# Reshaping a nanobody against ribosomal protein eS17

The target is small ribosomal subunit protein eS17 from Picrophilus torridus.

Target sequence: MGSIRPSNIKRIAEEIVDNNPGIFNEDFENNKKILSEMLKNSVTKKTMNAIAGYVTRYILKKKSKEKSEMEQLGLA

Starting nanobody, numbered sequentially along the chain: QVQLVETGGGLVQPGGSLRLSCTASGFTFSSSFMNWVRQAPGKGLEWLSSILGSGSPITYADSVKGRFTISRDNAKNTLYLQMNSLQPDDTAVYFCARREITPDLELHTYWGQGTQVTVSS

Folding the sequences together gives this model.
């Protein structure tokens, strides 16, 4: 197992969200619970928290982009 | 070794029901994130439902919400999908899937062989 870089954490967080629609939300603890079952304690607590943090931020980013696109189209 | 074996597929008339089963071995089923996914002829994979090891939370794709029910029996290492009000566009190969993240941060999915569901009069 090689060292884990921040870009790998961001990449896997985005991949997990995009490949598992509807299961993650804005609640960090919900996202961490789901990730713990996918990771099975294969990584450090620090790494799992980092992945969960990126997942949560990615969800918020997607919701912000969706709202912006609705406003641009006049559907807000 | 991880093995997932789907059963319960078949031919059913529109409006009918089927229950799919997926028997799991080679891993700790009771703590595993499990999913149902389908692939219609000539189409890509469509995620349908997910269930955590404890039995909650459960999530569904909008296309099947209210018609399909995912469940699990951890004592029997078995995942279920109850499918009601089936229509021709539900025709697909249905897969049981376990998703995990490897220690090198890769998303890995273990698939069963799939079971064919055909909805036709």
């Amino acid at each position: 197992m090689g060292s884990i870089r921040p870009s790998n954490i961001k990449r896997i967080a985005e991949e997990i969200v995009d490949n598992n629609p509807g299961i993650f939300n804005e609640d960090f603890e919900n996202n961490k619970k789901i990730l713990s079952e996918m990771l099975k304690n294969s990584v450090t607590k620090k790494t799992m928290n980092a992945i969960a943090g990126y997942v949560t931020r990615y969800i918020l980013k997607k919701k912000s982009k969706e709202k912006s696109e609705m406003e641009q189209l006049g559907l807000a | 070794q991880v093995q997932l074996v789907e059963t319960g597929g078949g031919l059913v008339q529109p409006g009918g029901s089927l229950r799919l089963s997926c028997t799991a071995s080679g891993f700790t089923f009771s703590s595993s994130f499990m999913n149902w996914v389908r692939q219609a002829p000539g189409k890509g994979l469509e995620w349908l439902s997910s269930i955590l090891g404890s039995g909650s939370p459960i999530t569904y794709a909008d296309s099947v919400k209210g018609r399909f029910t995912i469940s699990r029996d951890n004592a029997k290492n078995t995942l279920y999908l109850q499918m009601n009000s089936l229509q021709p566009d539900d025709t697909a190969v249905y897969f049981c899937a376990r998703r995990e993240i490897t220690p090198d941060l890769e998303l890995h999915t273990y698939w069963g062989q799939g079971t064919q569901v055909t909805v036709s009069s």

Every structure and outcome here is a computed prediction, untested by experiment.

## Swapping in Gln99 and Val101

Q: How does a variant with glutamine in place of Arg99 and valine in place of Ile101 compare with the starting nanobody?

A: It probably outperforms it, and becomes the parent for further swaps. In the binder's CDR3 loop, Arg99 only grazes the target, whereas Gln99 hydrogen-bonds to target Asn20 and rests against Met38. Val101 keeps isoleucine's contacts with target Ile12, Ile16 and Leu39, loses its packing against Met38 and adds a backbone hydrogen bond to Ser42. Smaller side chains may fit better here, though either swap could be responsible.

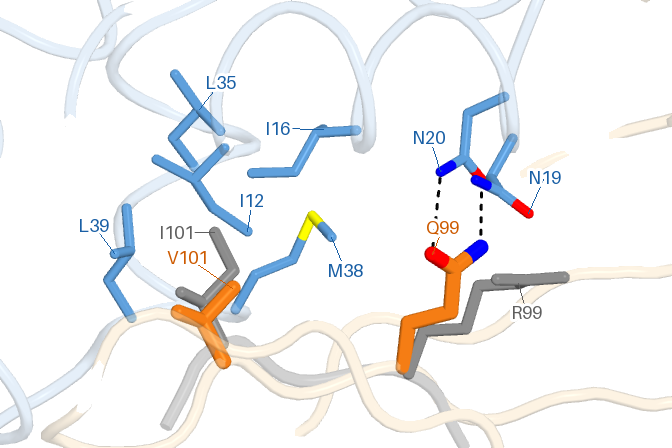
Gln99 and Val101 (orange) replace the old side chains (gray) near target Ile12, Asn20 and Met38 (blue). Here and below, any dashes link polar atoms that lie close in one sampled model; the text goes by what most predictions agree on, which may be fewer bonds.

## Swapping in Gln33 and Asn99

Q: What do glutamine in place of Phe33 and asparagine in place of Gln99 do to binding?

A: Predicted binding holds steady, and the parent stays. In CDR1, Gln33 gives up the ring's contacts with target Ile23, Ile34 and Met38, while Asn99 preserves the bond to target Asn20. New contacts elsewhere, including binder Ser50 against target Ile23, may compensate.

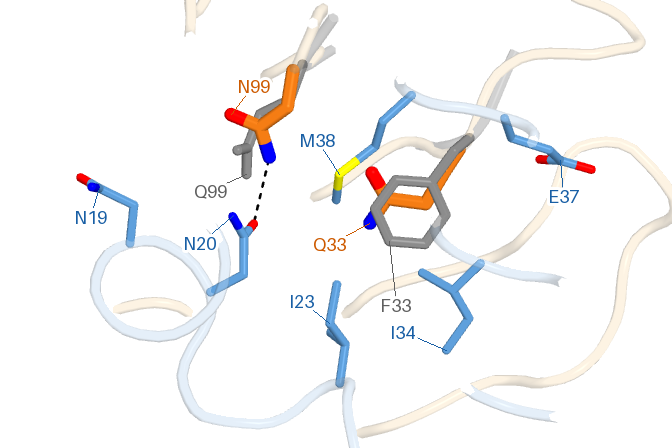
Gln33 and Asn99 near target Asn20, Ile23, Ile34 and Met38.

## Swapping in Asp31, Gly52 and Tyr104

Q: Do aspartate in place of Ser31, glycine in place of Leu52 and tyrosine in place of Asp104 strengthen or weaken the complex?

A: They strengthen it slightly in the prediction, and all three carry forward. Asp31 loses serine's hydrogen bonds to target Lys40, while Tyr104 reaches target Met1. In CDR2, glycine removes leucine's packing against target Lys33, Ile34 and Glu37, but binder Pro57 settles against the last two, perhaps using the freed space.

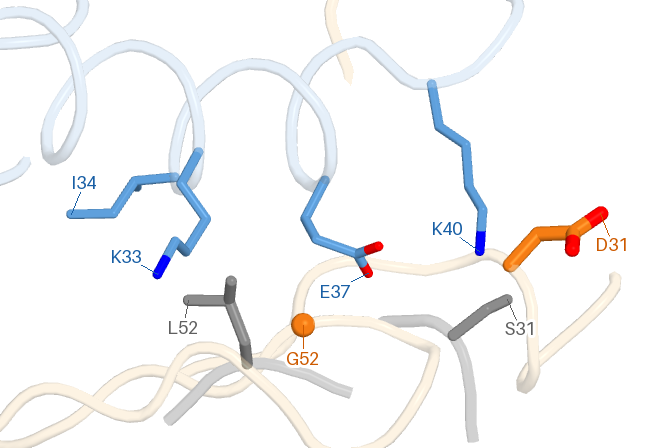
Gly52 and Asp31 near target Lys33, Ile34, Glu37 and Lys40.

## Swapping in Leu33 and Thr99

Q: How do leucine in place of Phe33 and threonine in place of Gln99 alter recognition of the target?

A: Modelled recognition worsens sharply, so the parent stays. Phe33 spans target Ile23, Ile34, Glu37 and Met38, but leucine reaches only Glu37. Thr99 trades the bond to target Asn20 for contact with Met38. Losing the ring's hydrophobic coverage is one plausible cause.

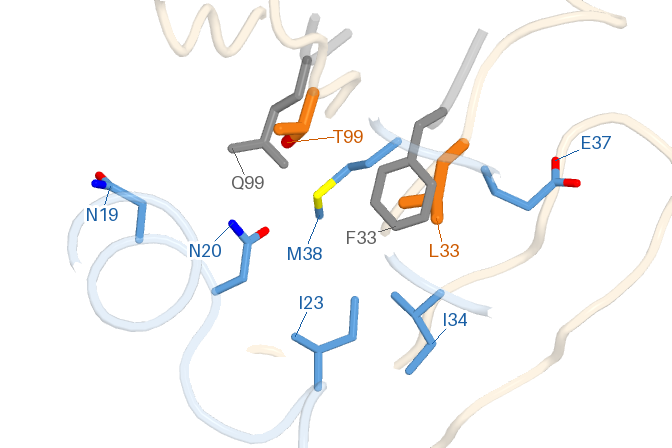
Leu33 and Thr99 near target Ile23, Ile34, Glu37 and Met38.

## Swapping in Lys54 and Thr99

Q: What's the likely effect of lysine in place of Ser54 and threonine in place of Gln99?

A: Likely no real change, and neither is kept. Lys54 in CDR2 loses a backbone hydrogen bond to target Glu37, and Thr99 again shifts from target Asn20 to Met38. Threonine looks tolerable here, which suggests that Leu33 drives the previous loss.

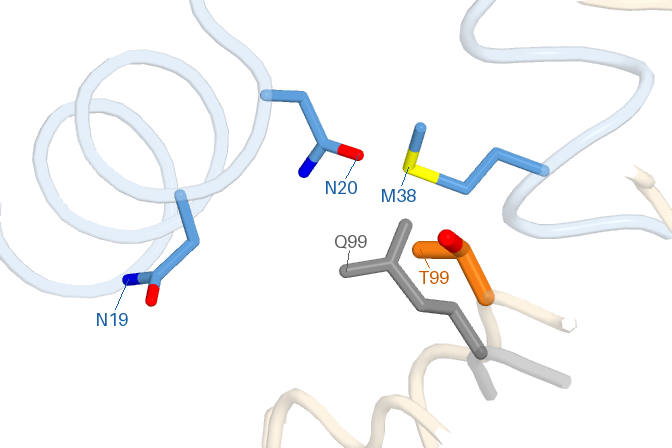
Thr99 near target Asn19, Asn20 and Met38.

## Swapping in Ile33 and Lys54

Q: Does binding go down with isoleucine in place of Phe33 and lysine in place of Ser54?

A: Yes, predicted binding dips slightly, and the parent stays. Ile33 holds target Ile23 and Ile34 and adds Phe24, but lets go of Glu37 and Met38. CDR2 also seems to loosen: binder positions 53 and 54 lose their backbone bonds to target Glu37, and binder Pro57 loses packing.

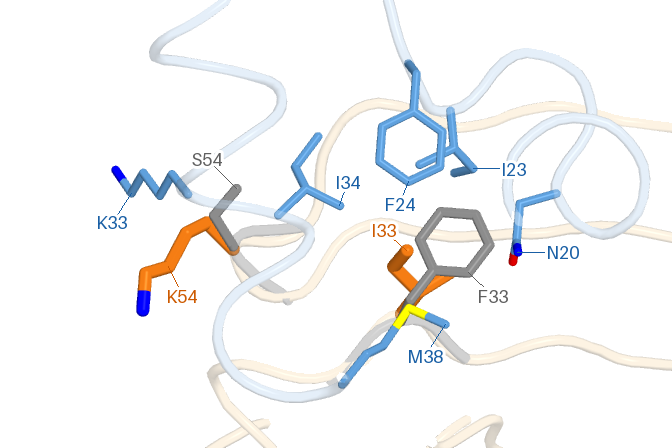
Ile33 and Lys54 near target Ile23, Phe24, Lys33 and Ile34, with the old binder laid onto the new pose.

## Swapping in Thr99 and Gln106

Q: How does a variant with threonine in place of Gln99 and glutamine in place of Glu106 compare with the parent?

A: It probably matches the parent, which is retained. Thr99 once more leans on target Met38 instead of bonding to Asn20. Binder Glu106 only skims target Ile12 in this parent, so removing its charge may cost little.

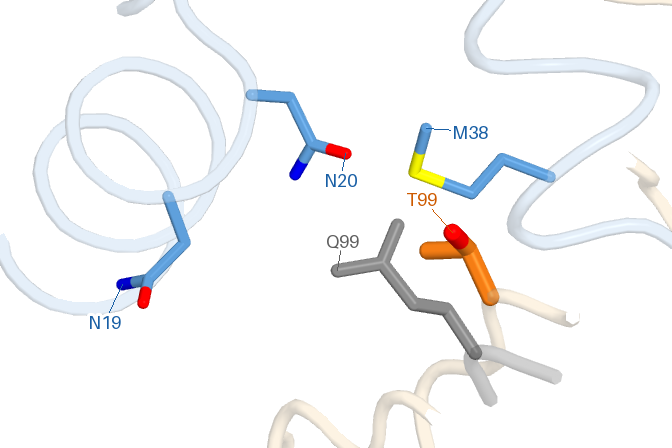
Thr99 beside target Asn19, Asn20 and Met38.

## Swapping in Thr99 and Tyr100

Q: What do threonine in place of Gln99 and tyrosine in place of Glu100 do to binding?

A: They strengthen predicted binding, making this the new parent. Thr99 makes its familiar move to target Met38. Glu100 has no lasting contact, and Tyr100 only brushes target Ser42. Earlier Thr99 variants bring no gain, which hints at a role for tyrosine, but the contacts don't explain it.

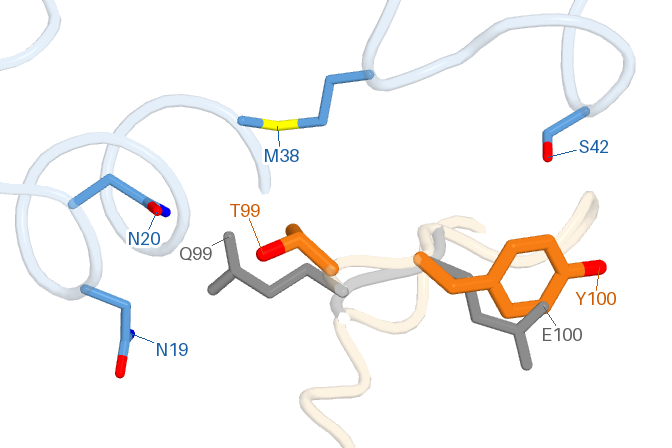
Thr99 and Tyr100 near target Asn20, Met38 and Ser42.

## Swapping in Ser31 and Arg99

Q: Do serine in place of Asp31 and arginine in place of Thr99 strengthen or weaken the complex?

A: They greatly weaken the modelled complex, and both reversions are dropped. Ser31 loses the hydrogen bond that Asp31 makes to target Asn41 in this parent. Arg99 bonds to target Asn20 and the Asn19 backbone but abandons Met38, and binder Leu107 leaves target Ile16. A long, charged side chain may suit this partly hydrophobic spot poorly, even when it finds hydrogen bonds.

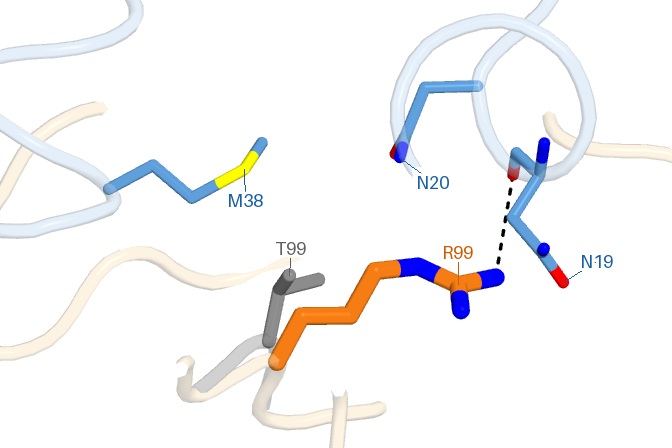
Arg99 near target Asn19, Asn20 and Met38.

## Swapping in Ser100 and His106

Q: How do serine in place of Tyr100 and histidine in place of Glu106 alter recognition?

A: Predicted recognition worsens, so the parent stays. Ser100 loses the light touch on target Ser42, and His106 merely skims target Arg11 and Ile12. The cost may be indirect: binder Val101 comes off target Ile12, although binder Asp31 gains a salt bridge to target Lys40.

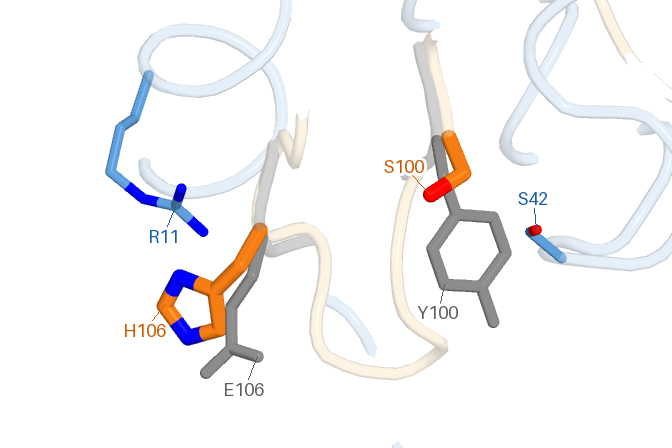
His106 and Ser100 near target Arg11 and Ser42.

## Swapping in Tyr33, Asp102 and Gly104

Q: What's the likely effect of tyrosine in place of Phe33, aspartate in place of Thr102 and glycine in place of Tyr104?

A: Likely no real change, and the parent stays. Tyr33 covers target Ile34, Glu37 and Met38 as phenylalanine does, while Asp102 and Gly104 remain peripheral. Binder Glu106 gains a salt bridge to target Arg11, perhaps offset by binder Thr99 and Leu107 leaving target Met38 and Ile16, respectively.

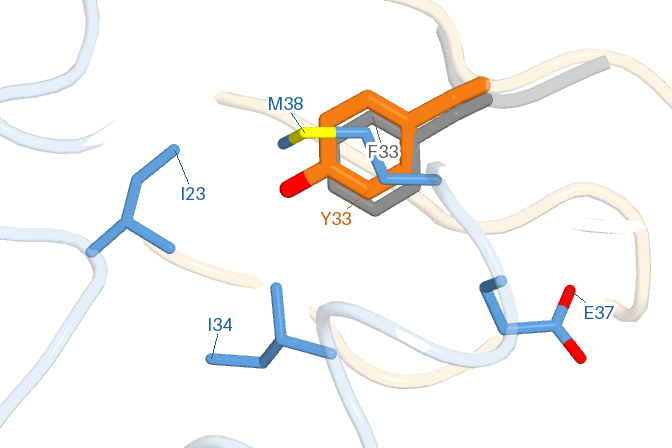
Tyr33 near target Ile23, Ile34, Glu37 and Met38.

## Swapping in Ser31 and Leu33

Q: Does binding go down with serine in place of Asp31 and leucine in place of Phe33?

A: Yes, it is predicted to fall, and neither swap is kept. Ser31 exchanges the bond to target Asn41 for a backbone bond to Lys40. Leu33 keeps target Glu37 and Met38 but again misses Ile34, suggesting that leucine covers this helix less well than the ring.

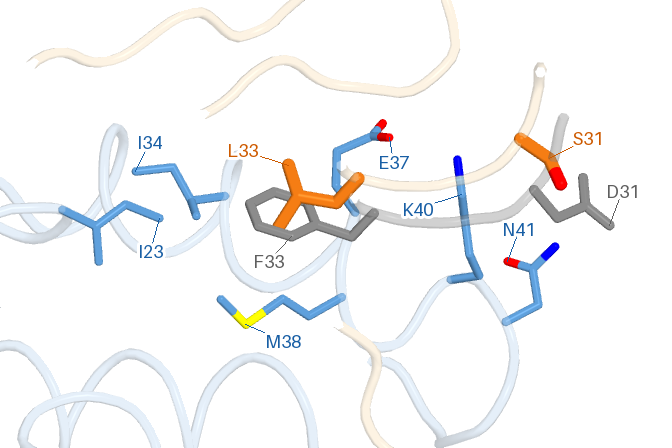
Leu33 and Ser31 near target Ile34, Met38, Lys40 and Asn41.

## Swapping in Asp102 and Gly104

Q: How does a variant with aspartate in place of Thr102 and glycine in place of Tyr104 compare with the parent?

A: It probably outperforms the parent, and replaces it. These positions still only graze target Ser42 and Arg11, but binder Val101 gains target Ile16, and binder Glu106 forms a salt bridge with target Arg11. Glycine's flexibility might help CDR3 settle. The same pair brings no gain alongside Tyr33, so that extra hydroxyl appears to carry a cost.

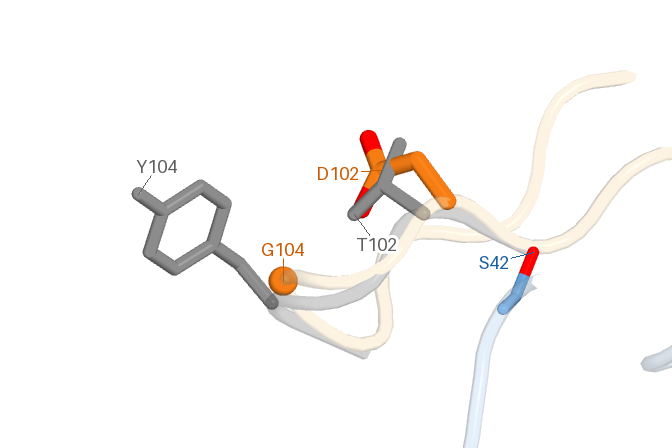
Gly104 and Asp102, shown with target Ser42.

## Swapping in Val100, Thr106 and Ile109

Q: What do valine in place of Tyr100, threonine in place of Glu106 and isoleucine in place of Thr109 do to binding?

A: They weaken predicted binding, and the parent stays. Neither Val100 nor Thr106 holds a lasting contact, so the salt bridge to target Arg11 disappears, and binder Pro103 also leaves target Ser42. These losses apparently outweigh Ile109's new contact with target Asn19 and the removal of a like charge near target Glu15.

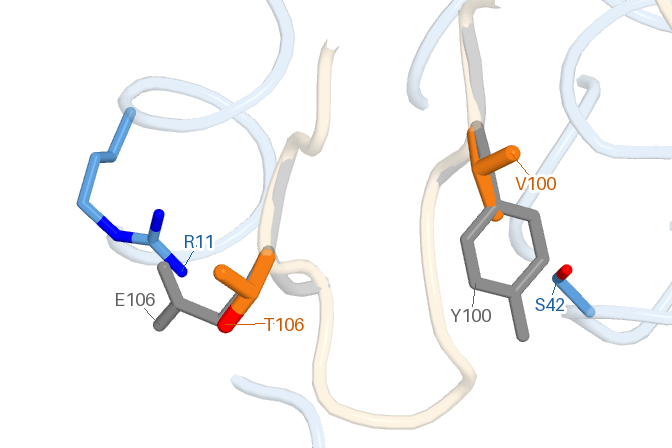
Thr106 and Val100, shown with target Arg11 and Ser42.

## Swapping in Tyr57, Thr103 and His107

Q: Do tyrosine in place of Pro57, threonine in place of Pro103 and histidine in place of Leu107 strengthen or weaken the complex?

A: They are predicted to weaken it severely, and none is kept. In the parent, Pro57 lies against target Lys33, Ile34 and Glu37, Pro103 against target Ser42, and Leu107 against target Glu15, Ile16 and Asn19. The variant cannot be placed reliably, so its contacts are unknown, but losing two rigid prolines and a hydrophobic leucine could disturb both loop shape and packing.

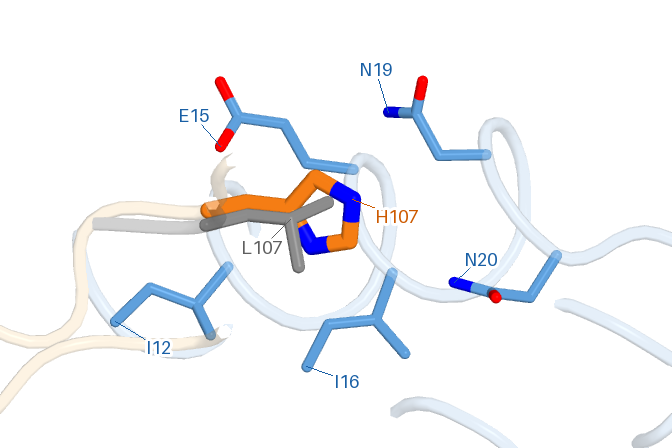
His107, shown with target Glu15, Ile16 and Asn19.

## Swapping in Leu102 and Phe105

Q: How do leucine in place of Asp102 and phenylalanine in place of Leu105 alter recognition?

A: Computed recognition becomes far worse, and the parent stays. Binder Asp102 only brushes target Ser42, while Leu105 nestles against target Asn8 and Ile12 and makes a backbone hydrogen bond to Arg11. A ring may be too bulky there, though the variant yields no dependable arrangement to check.

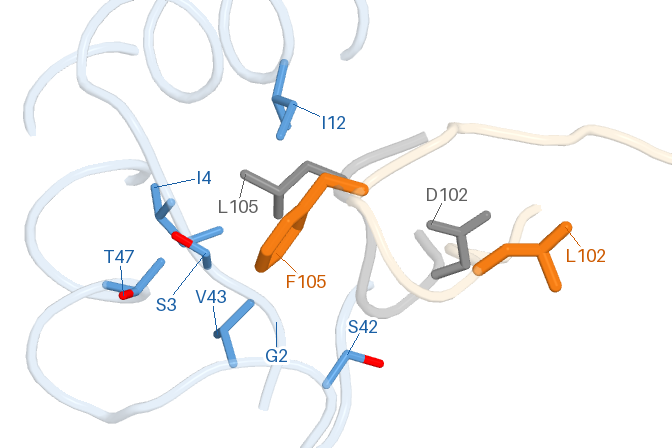
Phe105 and Leu102, shown with target Ile4, Ile12, Ser42 and Val43.

## Swapping in His54 and Tyr105

Q: What's the likely effect of histidine in place of Ser54 and tyrosine in place of Leu105?

A: Likely a large loss in binding, so the parent stays. The variant's placement is again uncertain. Binder Ser54 hardly meets target Glu37 in this parent, so suspicion falls on another aromatic ring replacing the leucine beside target Asn8 and Ile12, although neither ring is tested alone.

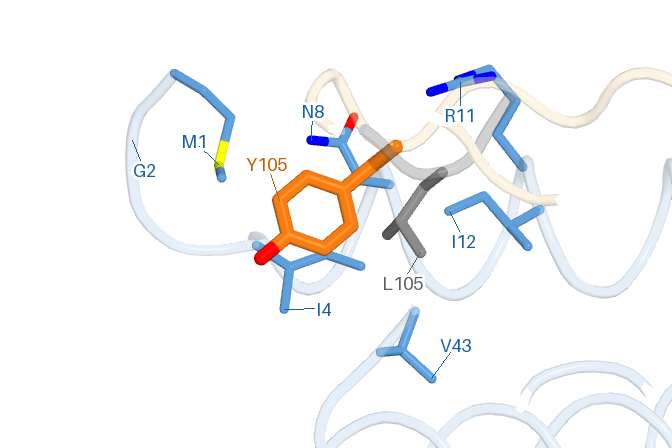
Tyr105, shown with target Asn8, Arg11 and Ile12.

## Swapping in Lys33 and Lys101

Q: Does binding go down with lysine in place of Phe33 and lysine in place of Val101?

A: Yes, predicted binding drops steeply, and the parent stays. Together, the original residues cover the hydrophobic side chains of target Ile12, Ile16, Ile34, Met38 and Leu39. Burying charges there would probably be costly, and no trustworthy arrangement emerges for the variant.

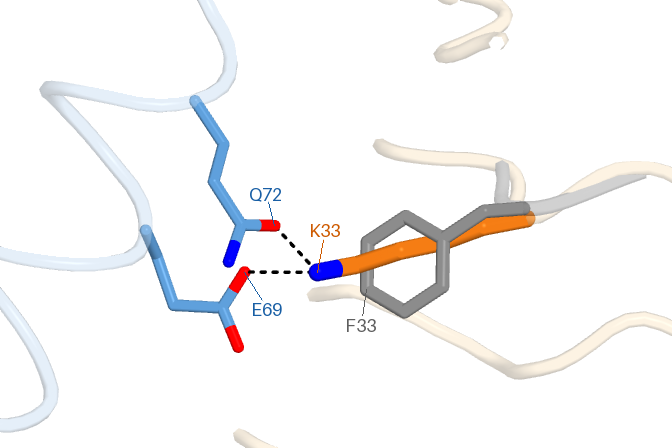
Lys33, shown with target Glu69 and Gln72, with the old binder laid onto the new pose.

## The best design and what eS17 favors

The best design is the variant that adds Asp102 and Gly104 while keeping Phe33: QVQLVETGGGLVQPGGSLRLSCTASGFTFSDSFMNWVRQAPGKGLEWLSSIGGSGSPITYADSVKGRFTISRDNAKNTLYLQMNSLQPDDTAVYFCARTYVDPGLELHTYWGQGTQVTVSS

It also carries Asp31, Gly52, Thr99, Tyr100 and Val101 from earlier swaps. It is predicted to be far better than the start, with moderate confidence in its interface.

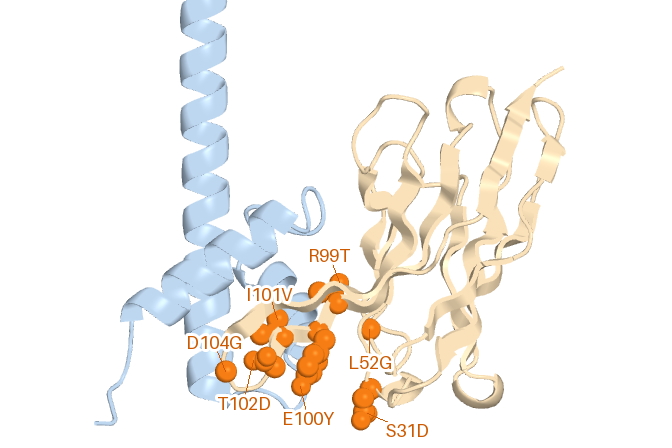
The final complex, with the target pale blue, the binder pale orange and side chains that differ from the start as orange spheres.

The predictions favor well-fitted hydrophobic side chains on the target's helices. Binder Phe33 and Pro57 cover the stretch around target Ile34 and Glu37, while binder Val101 bridges target Ile12, Ile16, Met38 and Leu39. Binder Leu105 and Leu107 line the target from Asn8 to Asn19. At binder position 33, phenylalanine looks safest, although a glutamine variant holds level, so a ring may not be essential.

Around that core, they favor a compact, neutral residue at binder position 99, such as threonine against target Met38, and glutamate at 106 to pair with target Arg11. Binder Tyr100 and the Asp102 and Gly104 pair accompany gains despite little direct contact, perhaps by shaping CDR3.

The predicted losses come from combined swaps, so the cautions are tentative. In the binder, avoid leucine at 33, arginine at 99, aromatic rings at 105, lysines at 33 and 101, and replacing Pro57, Pro103 and Leu107 together.